# Fitting a nanobody to a DUF3572 domain

An aspartate stands out from a helix of the target, a DUF3572 domain-containing protein from Paracoccaceae, and a loop of the starting nanobody wraps its backbone around it. Nearby lie leucines, alanines and a proline, edged by glutamines and a glutamate.

Target sequence: MAPRRDSSLTLSEAETVALQALDYIAGTDDLLHVFVNATGIEAARLPGAAQDPEFLAAVLDFVLMDDAWVLGCAEAAGIVPEAVPRARAALPGGTLPNWT

Starting nanobody: EVQLVESGGGLVQAGGSLRLSCVASGITSSLRFMAWYRQPPGNERDWVATIMIRATLYADSVKGRFTVSRDNAKNTLYLQMNSLEPEDTATYYCWDLVNKIWGQGTLVTVSS

The predicted pose of the binder on its target:
């Protein structure tokens, strides 16, 4: 993460961004099927899993795989695209210390 | 602070219809991320449906029979239940995914 930022997301804010991402996935033709196939998460478990921060992190990991999905999600939700990776960083497993 | 109050439950014959309401009150209720759950007698609480900004998701067991909608002017979430079966007998709860608050529940009994 860059030097200290004044606008870091709270957990609640990050979870809201992840819910907005789930809304984008579920509301975009065929993207829900891609998500289910890529994650292995059964469609029947998706809504119950939305209460789980680790699932919400997985939603953001999926969206972050493709810049077009990040931009599409941000536009649909009315948020800046940078909020998506910022929300991911605030959820479980968001900071990976392996490379610095 | 958000408070959720369900209503509209009652006794209905199999094949009938019923509409449940969940009225939200409080400073920040937006109804943007809401769900319906149900708890059959003696069983665990089961997910029924989730309504988001653009998308609505349903459990397979209710798809095609139940419809979720909202009226933001009334701060009210609805669950329209058609073609009711005895297996739909449960206490129905609304859930706010953002504020993580349950309603009190409303009982639906479907008789043969």
């Amino acid at each position: 993460m860059a030097p200290r930022r004044d606008s870091s997301l709270t957990l609640s804010e990050a979870e809201t961004v992840a819910l907005q991402a789930l809304d984008y996935i579920a509301g975009t033709d065929d993207l829900l099927h891609v998500f289910v196939n890529a994650t292995g998460i059964e469609a029947a478990r998706l809504p119950g899993a939305a209460q789980d921060p680790e699932f919400l992190a997985a939603v953001l990991d999926f969206v972050l795989m493709d810049d077009a999905w990040v931009l599409g999600c941000a536009e649909a939700a009315g948020i800046v695209p940078e909020a998506v990776p910022r929300a991911r960083a605030a959820l479980p497993g968001g900071t990976l210390p392996n490379w610095t | 602070e958000v408070q959720l109050v369900e209503s509209g439950g009652g006794l209905v014959q199999a094949g009938g219809s019923l509409r449940l309401s969940c009225v939200a009150s409080g400073i920040t209720s937006s109804l943007r991320f809401m769900a319906w759950y149900r708890q059959p007698p003696g069983n665990e609480r089961d997910w029924v449906a989730t309504i988001m900004i653009r998308a609505t998701l349903y459990a397979d067991s209710v798809k095609g029979r139940f419809t979720v909608s909202r009226d933001n002017a009334k701060n009210t979430l609805y669950l329209q239940m058609n073609s009711l079966e005895p297996e739909d007998t449960a206490t129905y709860y609304c859930w706010d995914l953002v504020n993580k608050i349950w309603g009190q529940g409303t009982l639906v009994t479907v008789s043969s």

All structures and binding effects described here come from computer prediction, and none from an experiment. Residues are numbered sequentially along each chain, without an antibody numbering scheme.

The aspartate, target Asp23, hydrogen-bonds to the backbone of Ile53, Arg54 and Ala55 in the binder's CDR2 loop, with Met52 alongside. CDR1 lays Phe33 against target Leu19 and Gln20, while framework Trp47 meets target Pro47. In CDR3, Trp95, Leu97 and Lys100 reach target Gln51, Leu19 and Glu15, respectively. Each step mutates the current lead, meaning the best nanobody so far, and is judged against it.

## Step 1: Phe33Tyr + Leu57Tyr

Binder Phe33 rests on target Leu19 and Gln20, and Leu57 grazes target Ala26 and Leu32. With tyrosine at both positions, predicted affinity is far lower. No reliable binding geometry emerges. A hydroxyl may be costly to bury at 33, or a ring hard to fit at 57, but the two effects cannot be separated.

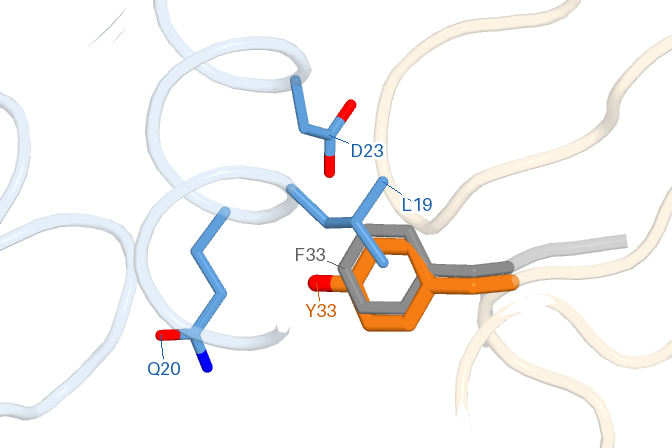
Phe33Tyr, with the old side chain in gray, the new one in orange, and target Leu19, Gln20 and Asp23 in blue. Each close-up shows one of several predicted models, with close polar atoms joined by dashes; the text counts only contacts that most of the models share.

## Step 2: Thr50Ala + Ile53Arg

Alanine shortens Thr50, which brushes target Pro47, and arginine replaces Ile53, whose backbone bonds to target Asp23. The pair comes out far behind in the prediction. The nanobody cannot be placed with confidence, so there are no contacts to show which mutation is responsible.

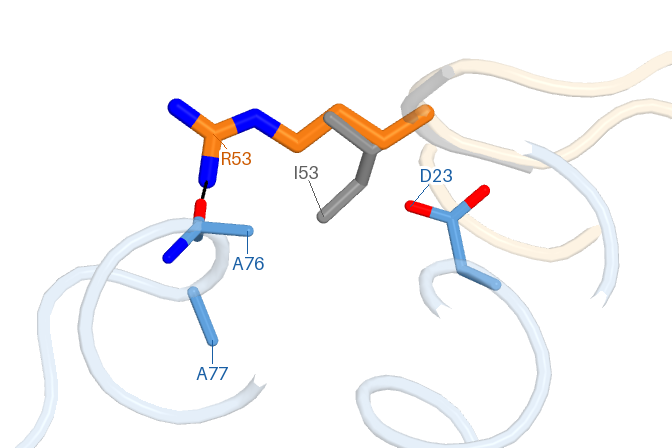
Ile53Arg beside target Asp23, Ala76 and Ala77.

## Step 3: Ser30Asn + Val98Ile

Binder Ser30 has no lasting contact with the target, and Val98 only skims target Thr16 and Leu19. These mutations are predicted to be neutral, and the starting design stays. Ile98 does settle against Thr16, but a little extra surface at the rim seems to be worth little.

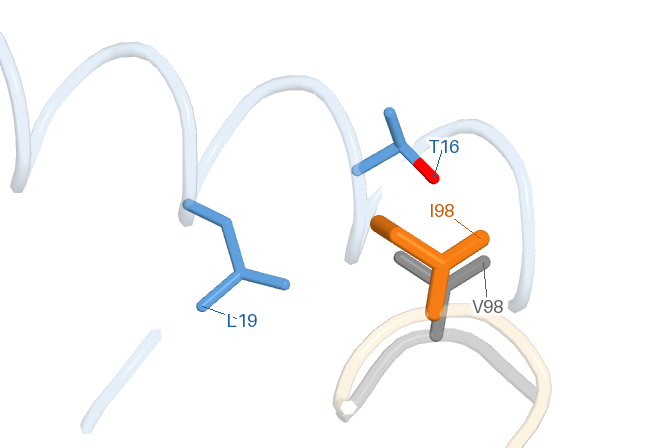
Val98Ile with target Thr16 and Leu19.

## Step 4: Phe33Trp + Thr50Ile

Both side chains grow: Phe33 over target Leu19 and Gln20, and Thr50 at the edge of target Pro47. The change is expected to hurt. Trp33 keeps Leu19 but trades Gln20 for Asp23, Ile50 presses on Pro47, and binder Trp47 gains target Ala43. Meanwhile, Leu97 leaves target Leu19 and Lys100 loses its salt bridge to target Glu15, suggesting that the added bulk tilts CDR3 away.

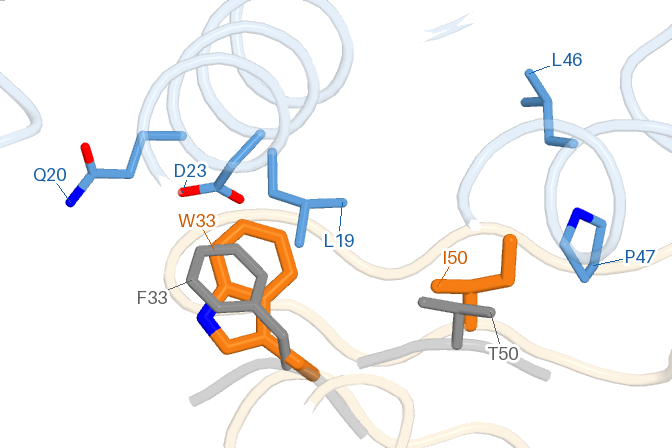
Phe33Trp + Thr50Ile among target Leu19, Gln20, Asp23, Leu46 and Pro47.

## Step 5: Ser29Ala + Ile53Gly

Binder Ser29 has no regular partner, whereas Ile53 holds target Asp23 through its backbone. The combination is predicted to be strongly deleterious, and no dependable complex forms. Glycine can make the same backbone bond in principle, but its flexibility may loosen the turn that presents it.

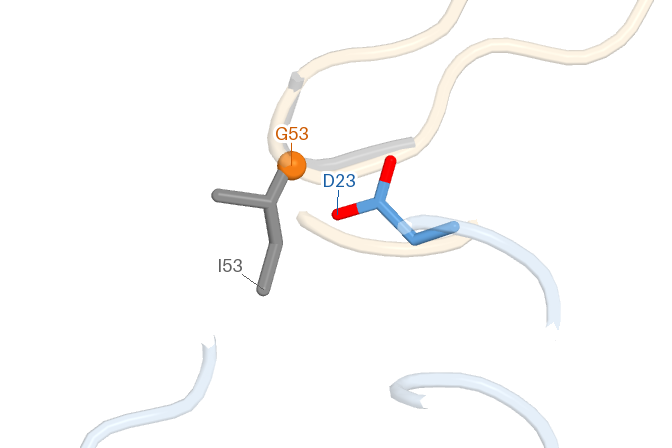
Ile53Gly next to target Asp23.

## Step 6: Phe33Ile + Ala55Ser

Isoleucine replaces the ring covering target Leu19 and Gln20, and serine replaces Ala55, which bonds to target Asp23 and sits against Ala26. Predicted affinity is much lower, with the binding geometry left uncertain. A branched chain may substitute poorly for a flat ring, or a hydroxyl may be unwelcome beside Ala26.

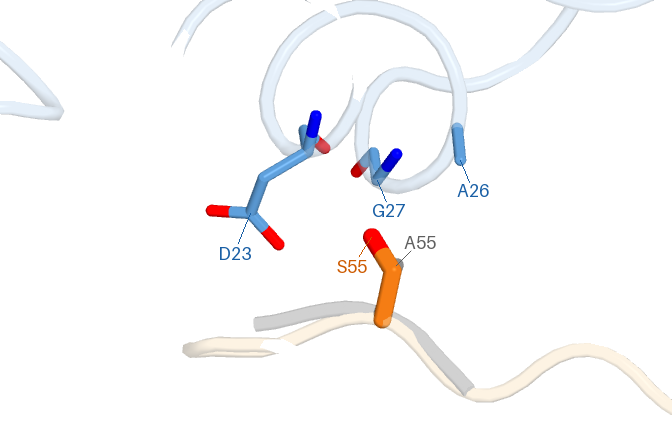
Ala55Ser, overlaid on the earlier design's pose, with target Asp23, Ala26 and Gly27.

## Step 7: Ile53Arg + Leu97Tyr

Binder Ile53 offers its backbone to target Asp23, and Leu97 leans on target Leu19. This variant comes out ahead in the prediction and becomes the current lead. Tyr97 keeps Leu19, extends to target Pro47, Ala50 and Gln51, and hydrogen-bonds to the Pro47 backbone. Arg53 bonds to the backbone of target Ala76 in place of Asp23, while Met52 loses target Leu22. Tyrosine is the likelier contributor, since its ring spans two helices and its hydroxyl can satisfy a carbonyl, although neither mutation is tested alone.

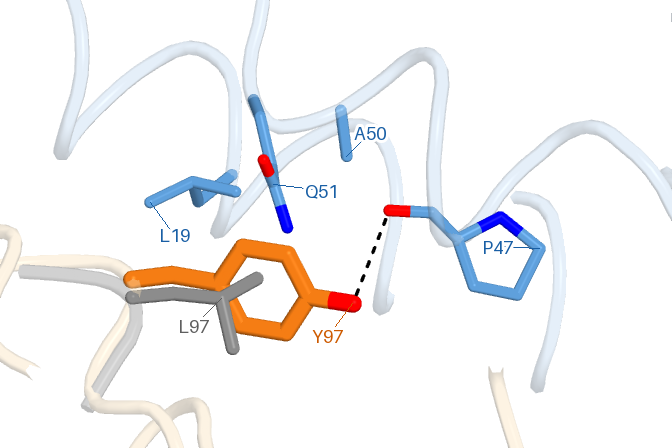
Leu97Tyr amid target Leu19, Pro47, Ala50 and Gln51.

## Step 8: Arg54Lys + Tyr97Arg

In the current lead, Arg54 bonds to target Asp23 through its backbone and lies against Asp23 and Ala76, while Tyr97 fills the patch between target Leu19 and Pro47. Replacing both is expected to hurt badly. No trustworthy arrangement is found. Placing a charge in a largely nonpolar patch is the more obvious suspect, though Arg54Lys may contribute.

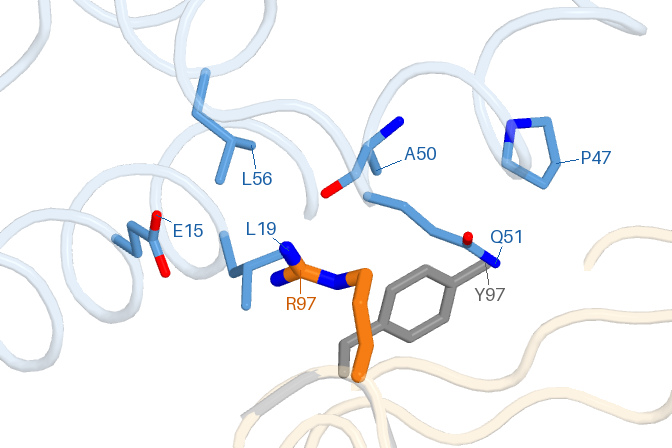
Tyr97Arg, superimposed on the earlier design's pose, with target Glu15, Leu19, Pro47, Ala50, Gln51 and Leu56.

## Step 9: Ala55Val + Lys100Asn

Valine enlarges Ala55, next to target Asp23 and Ala26, and asparagine replaces the lysine paired with target Glu15. The prediction puts this variant far behind and leaves its placement unresolved. Crowding of the CDR2 turn and removal of the salt bridge could both play a part.

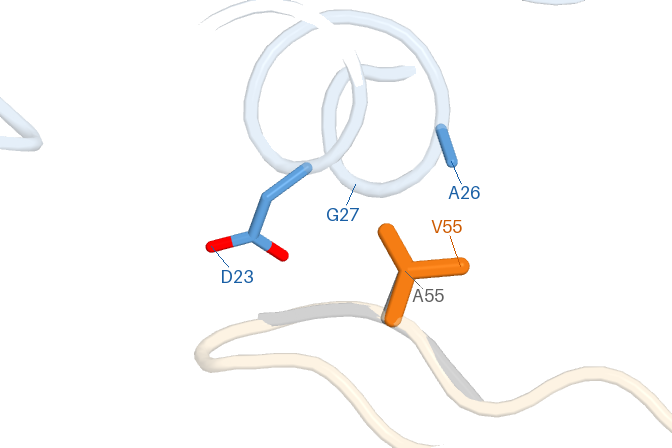
Ala55Val, set onto the earlier design's pose, near target Asp23, Ala26 and Gly27.

## Step 10: Met52Trp + Arg53Ile

Met52, now resting only on target Asp23, becomes tryptophan, and Arg53, bonded to target Ala76, reverts to isoleucine. Predicted affinity is higher, and both mutations are carried forward. Trp52 covers target Leu22, Asp23 and Ala50, and Ile53 recovers its backbone bond to Asp23. The broad, rigid indole plausibly fills the space between the helices better than methionine, but the restored bond may share the credit.

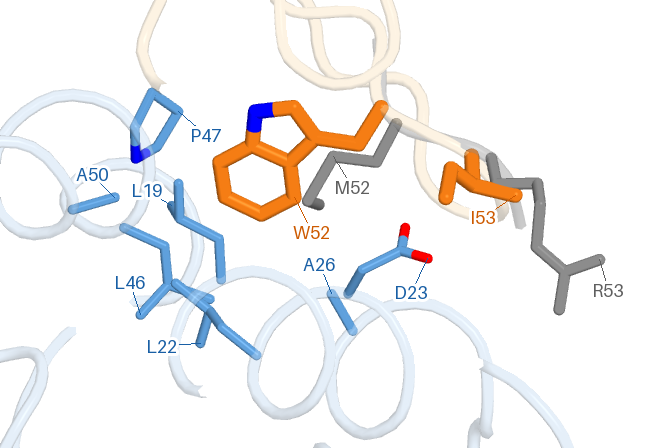
Met52Trp + Arg53Ile with target Leu19, Leu22, Asp23, Ala26, Leu46, Pro47 and Ala50.

## Step 11: Tyr97Leu + Val98Ile

Binder Tyr97 spans target Leu19, Pro47, Ala50 and Gln51, while Val98 lightly touches target Ser12, Thr16 and Leu19. The pair is predicted to be deleterious. Leu97 retains only Leu19 and Gln51, Ile98 stays marginal, and binder Trp95 loses Gln51. Because Val98Ile is tolerated in step 3, the loss of tyrosine's reach and hydrogen bond is the probable cause.

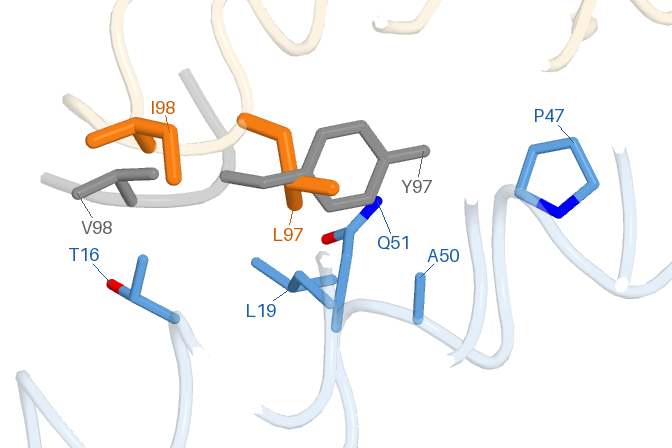
Tyr97Leu + Val98Ile facing target Thr16, Leu19, Pro47, Ala50 and Gln51.

## Step 12: Leu57Ile + Lys100Asp

Binder Leu57 now lies against target Pro47, and Lys100 forms the salt bridge with target Glu15. After mutation, predicted affinity is far lower and no convincing complex remains. Aspartate would turn attraction to Glu15 into repulsion, a likely liability, though the altered branching at 57 cannot be excluded.

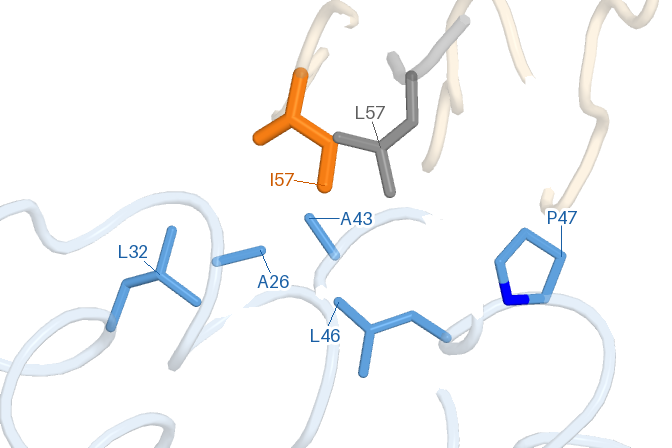
Leu57Ile with target Ala26, Leu32, Ala43, Leu46 and Pro47.

## Step 13: Phe33Asp + Tyr97Phe

An acid replaces the ring on target Leu19 and Gln20, and Tyr97, bonded to the backbone of target Pro47, sheds its hydroxyl. Together they are expected to hurt severely. Asp33 still touches Leu19 but brings negative charge close to target Asp23. Phe97 preserves the ring's packing without the hydrogen bond, and binder Thr50 slips off Pro47. Repulsion probably matters, and the missing bond may add to it.

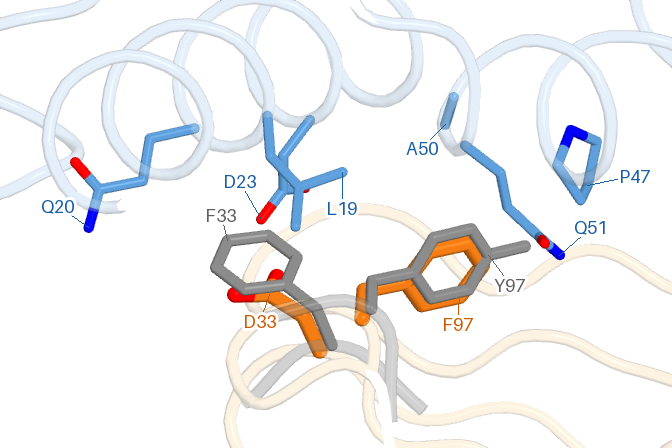
Phe33Asp + Tyr97Phe among target Leu19, Gln20, Asp23, Pro47, Ala50 and Gln51.

## Step 14: Thr50Ser + Ile53Val

Thr50, in contact with target Pro47, and Ile53, bonded to target Asp23, each lose a carbon. The variant comes out about level in the prediction and is not adopted. Ser50 and Val53 only graze those partners, which suggests that both positions tolerate modest trimming.

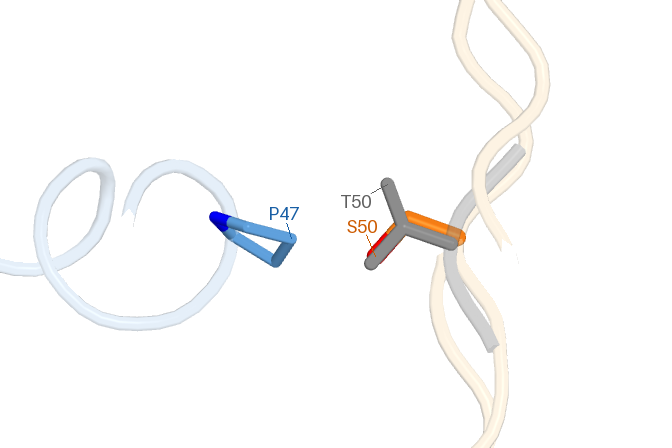
Thr50Ser beside target Pro47.

## Step 15: Trp52Arg + Val98Ser

Binder Trp52 lies across target Leu22, Asp23 and Ala50, while Val98 sits at the rim near target Thr16. These mutations are predicted to be highly deleterious, leaving no well-defined binding mode. Arginine might pair with Asp23, but it is presumably a poor replacement for an indole over leucine and alanine. The serine's share is unknown.

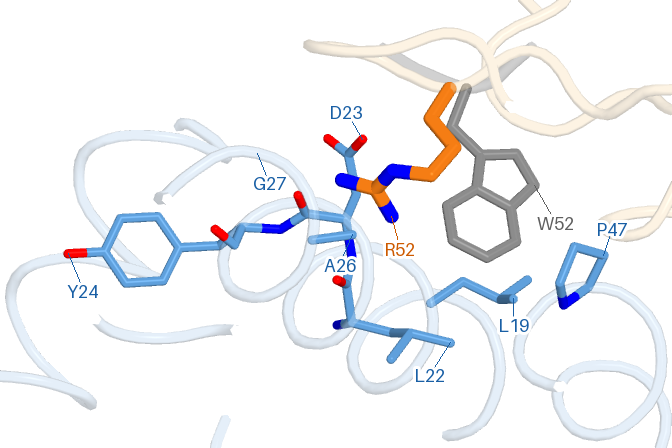
Trp52Arg, overlaid on the earlier design's pose, with target Leu19, Leu22, Asp23, Tyr24, Ala26, Gly27 and Pro47.

## Step 16: Phe33Asn + Lys100Arg

Asparagine takes the place of Phe33 on target Leu19 and Gln20, and arginine that of Lys100 opposite target Glu15. Predicted affinity is much lower. Asn33 keeps Leu19 and hydrogen-bonds to target Asp23, Trp52 gains Leu19, and Arg100 leaves Glu15 for the backbone of target Gln51. The new hydrogen bonds apparently cannot repay the lost ring and salt bridge; conserving a charge need not conserve its partner.

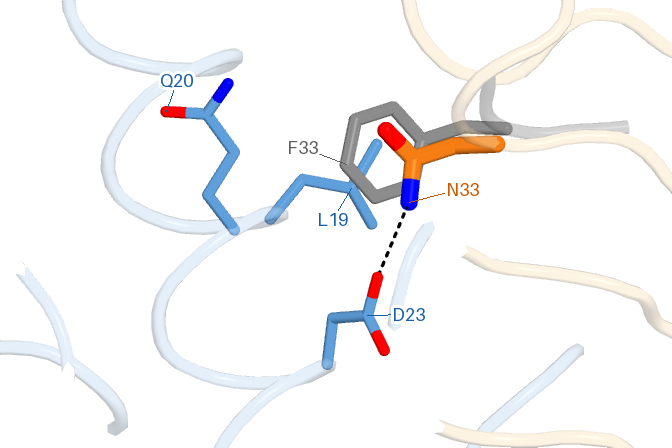
Phe33Asn with target Leu19, Gln20 and Asp23.

## Step 17: Thr28Ile + Tyr97Leu

Binder Thr28 makes no persistent contact, whereas Tyr97 both covers and hydrogen-bonds to target Pro47. The variant falls far behind in the prediction. Leu97 reaches target Leu19, Ala50 and Gln51 but misses Pro47, again pointing to the value of tyrosine. Ile28 finds no partner, and the contacts do not explain why the loss exceeds that in step 11.

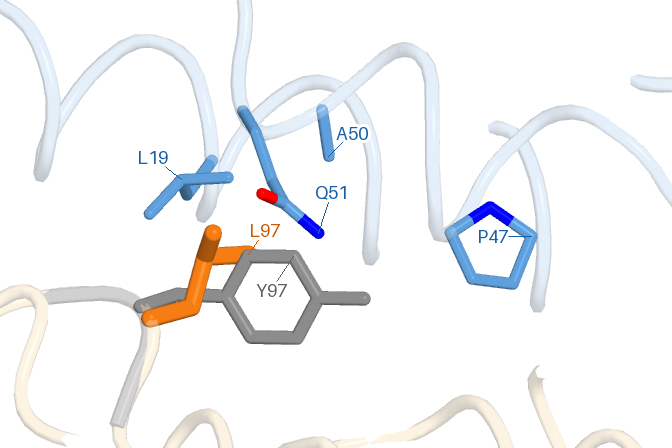
Tyr97Leu amid target Leu19, Pro47, Ala50 and Gln51.

## Step 18: Ala55Phe + Leu57Trp

Aromatic residues replace Ala55, whose backbone bonds to target Asp23, and Leu57, which rests on target Pro47. This is expected to hurt greatly, and the nobody-target geometry is indeterminate. There may be too little room for such rings if CDR2 is to stay close to Asp23.

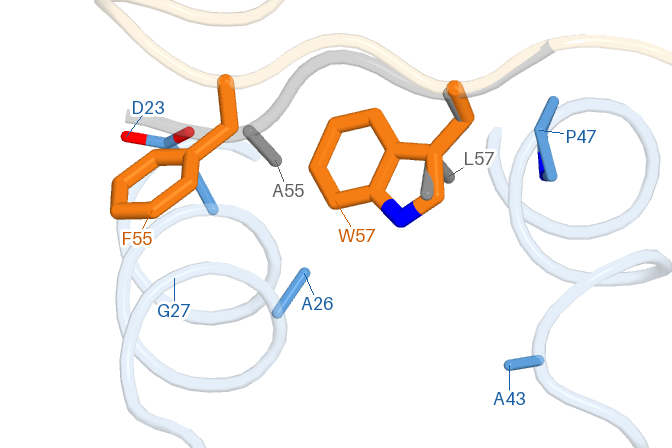
Ala55Phe + Leu57Trp, superimposed on the earlier design's pose, with target Asp23, Ala26, Gly27, Ala43 and Pro47.

## Step 19: Ile53Asn + Lys100Asn

Asparagine replaces both Ile53, at target Asp23, and Lys100, at target Glu15. Predicted affinity is lower. Asn53 preserves the backbone bond and binder Arg54 gains a hydrogen bond to target Thr28, but Asn100 scarcely reaches Glu15. The missing salt bridge is the simplest explanation.

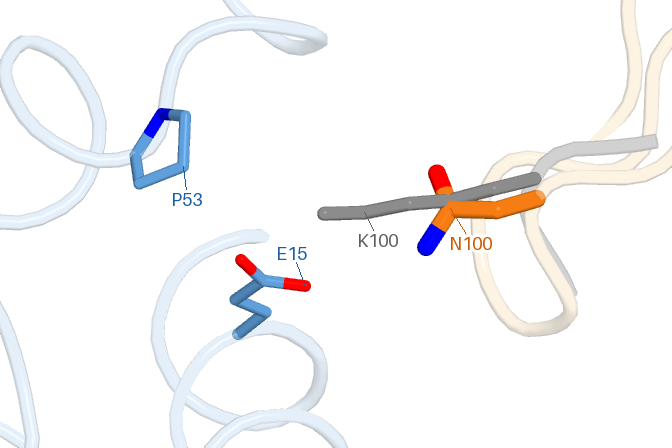
Lys100Asn with target Glu15 and Pro53.

## The final design and what the target wants

The best design is that of step 10. It differs from the start by Met52Trp + Leu97Tyr, its predicted affinity is far higher, and its interface is modelled with confidence.

Final nanobody: EVQLVESGGGLVQAGGSLRLSCVASGITSSLRFMAWYRQPPGNERDWVATIWIRATLYADSVKGRFTVSRDNAKNTLYLQMNSLEPEDTATYYCWDYVNKIWGQGTLVTVSS

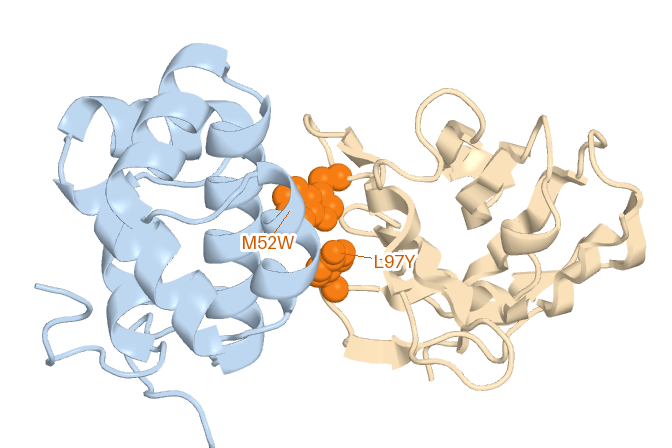
The whole final complex, with the target in pale blue, the binder in pale orange, and the side chains changed by Met52Trp + Leu97Tyr as orange spheres.

The predictions favor aromatic side chains over the target's helical surface: Phe33 on target Leu19 and Gln20, Trp52 across target Leu22, Asp23 and Ala50, and Tyr97 reaching from target Leu19 to the backbone of Pro47. Binder Trp47, Thr50 and Leu57 also surround that proline, while Tyr37 and Trp95 engage target Gln51.

They also favor a different partner for each acid. Target Asp23 takes the backbone of binder residues 53 to 55, with a small alanine retained at 55, and target Glu15 takes lysine at 100. Conservative changes at binder positions 30, 50, 53 and 98 appear tolerable but bring no predicted gain.

Since the mutations come in pairs, individual blame remains an inference. Still, the predictions argue against replacing Phe33, putting glycine at 53, adding bulk at 55 and 57, exchanging the rings at 52 or 97 for arginine, shrinking Tyr97 to leucine, or placing negative charge near target Glu15 or Asp23.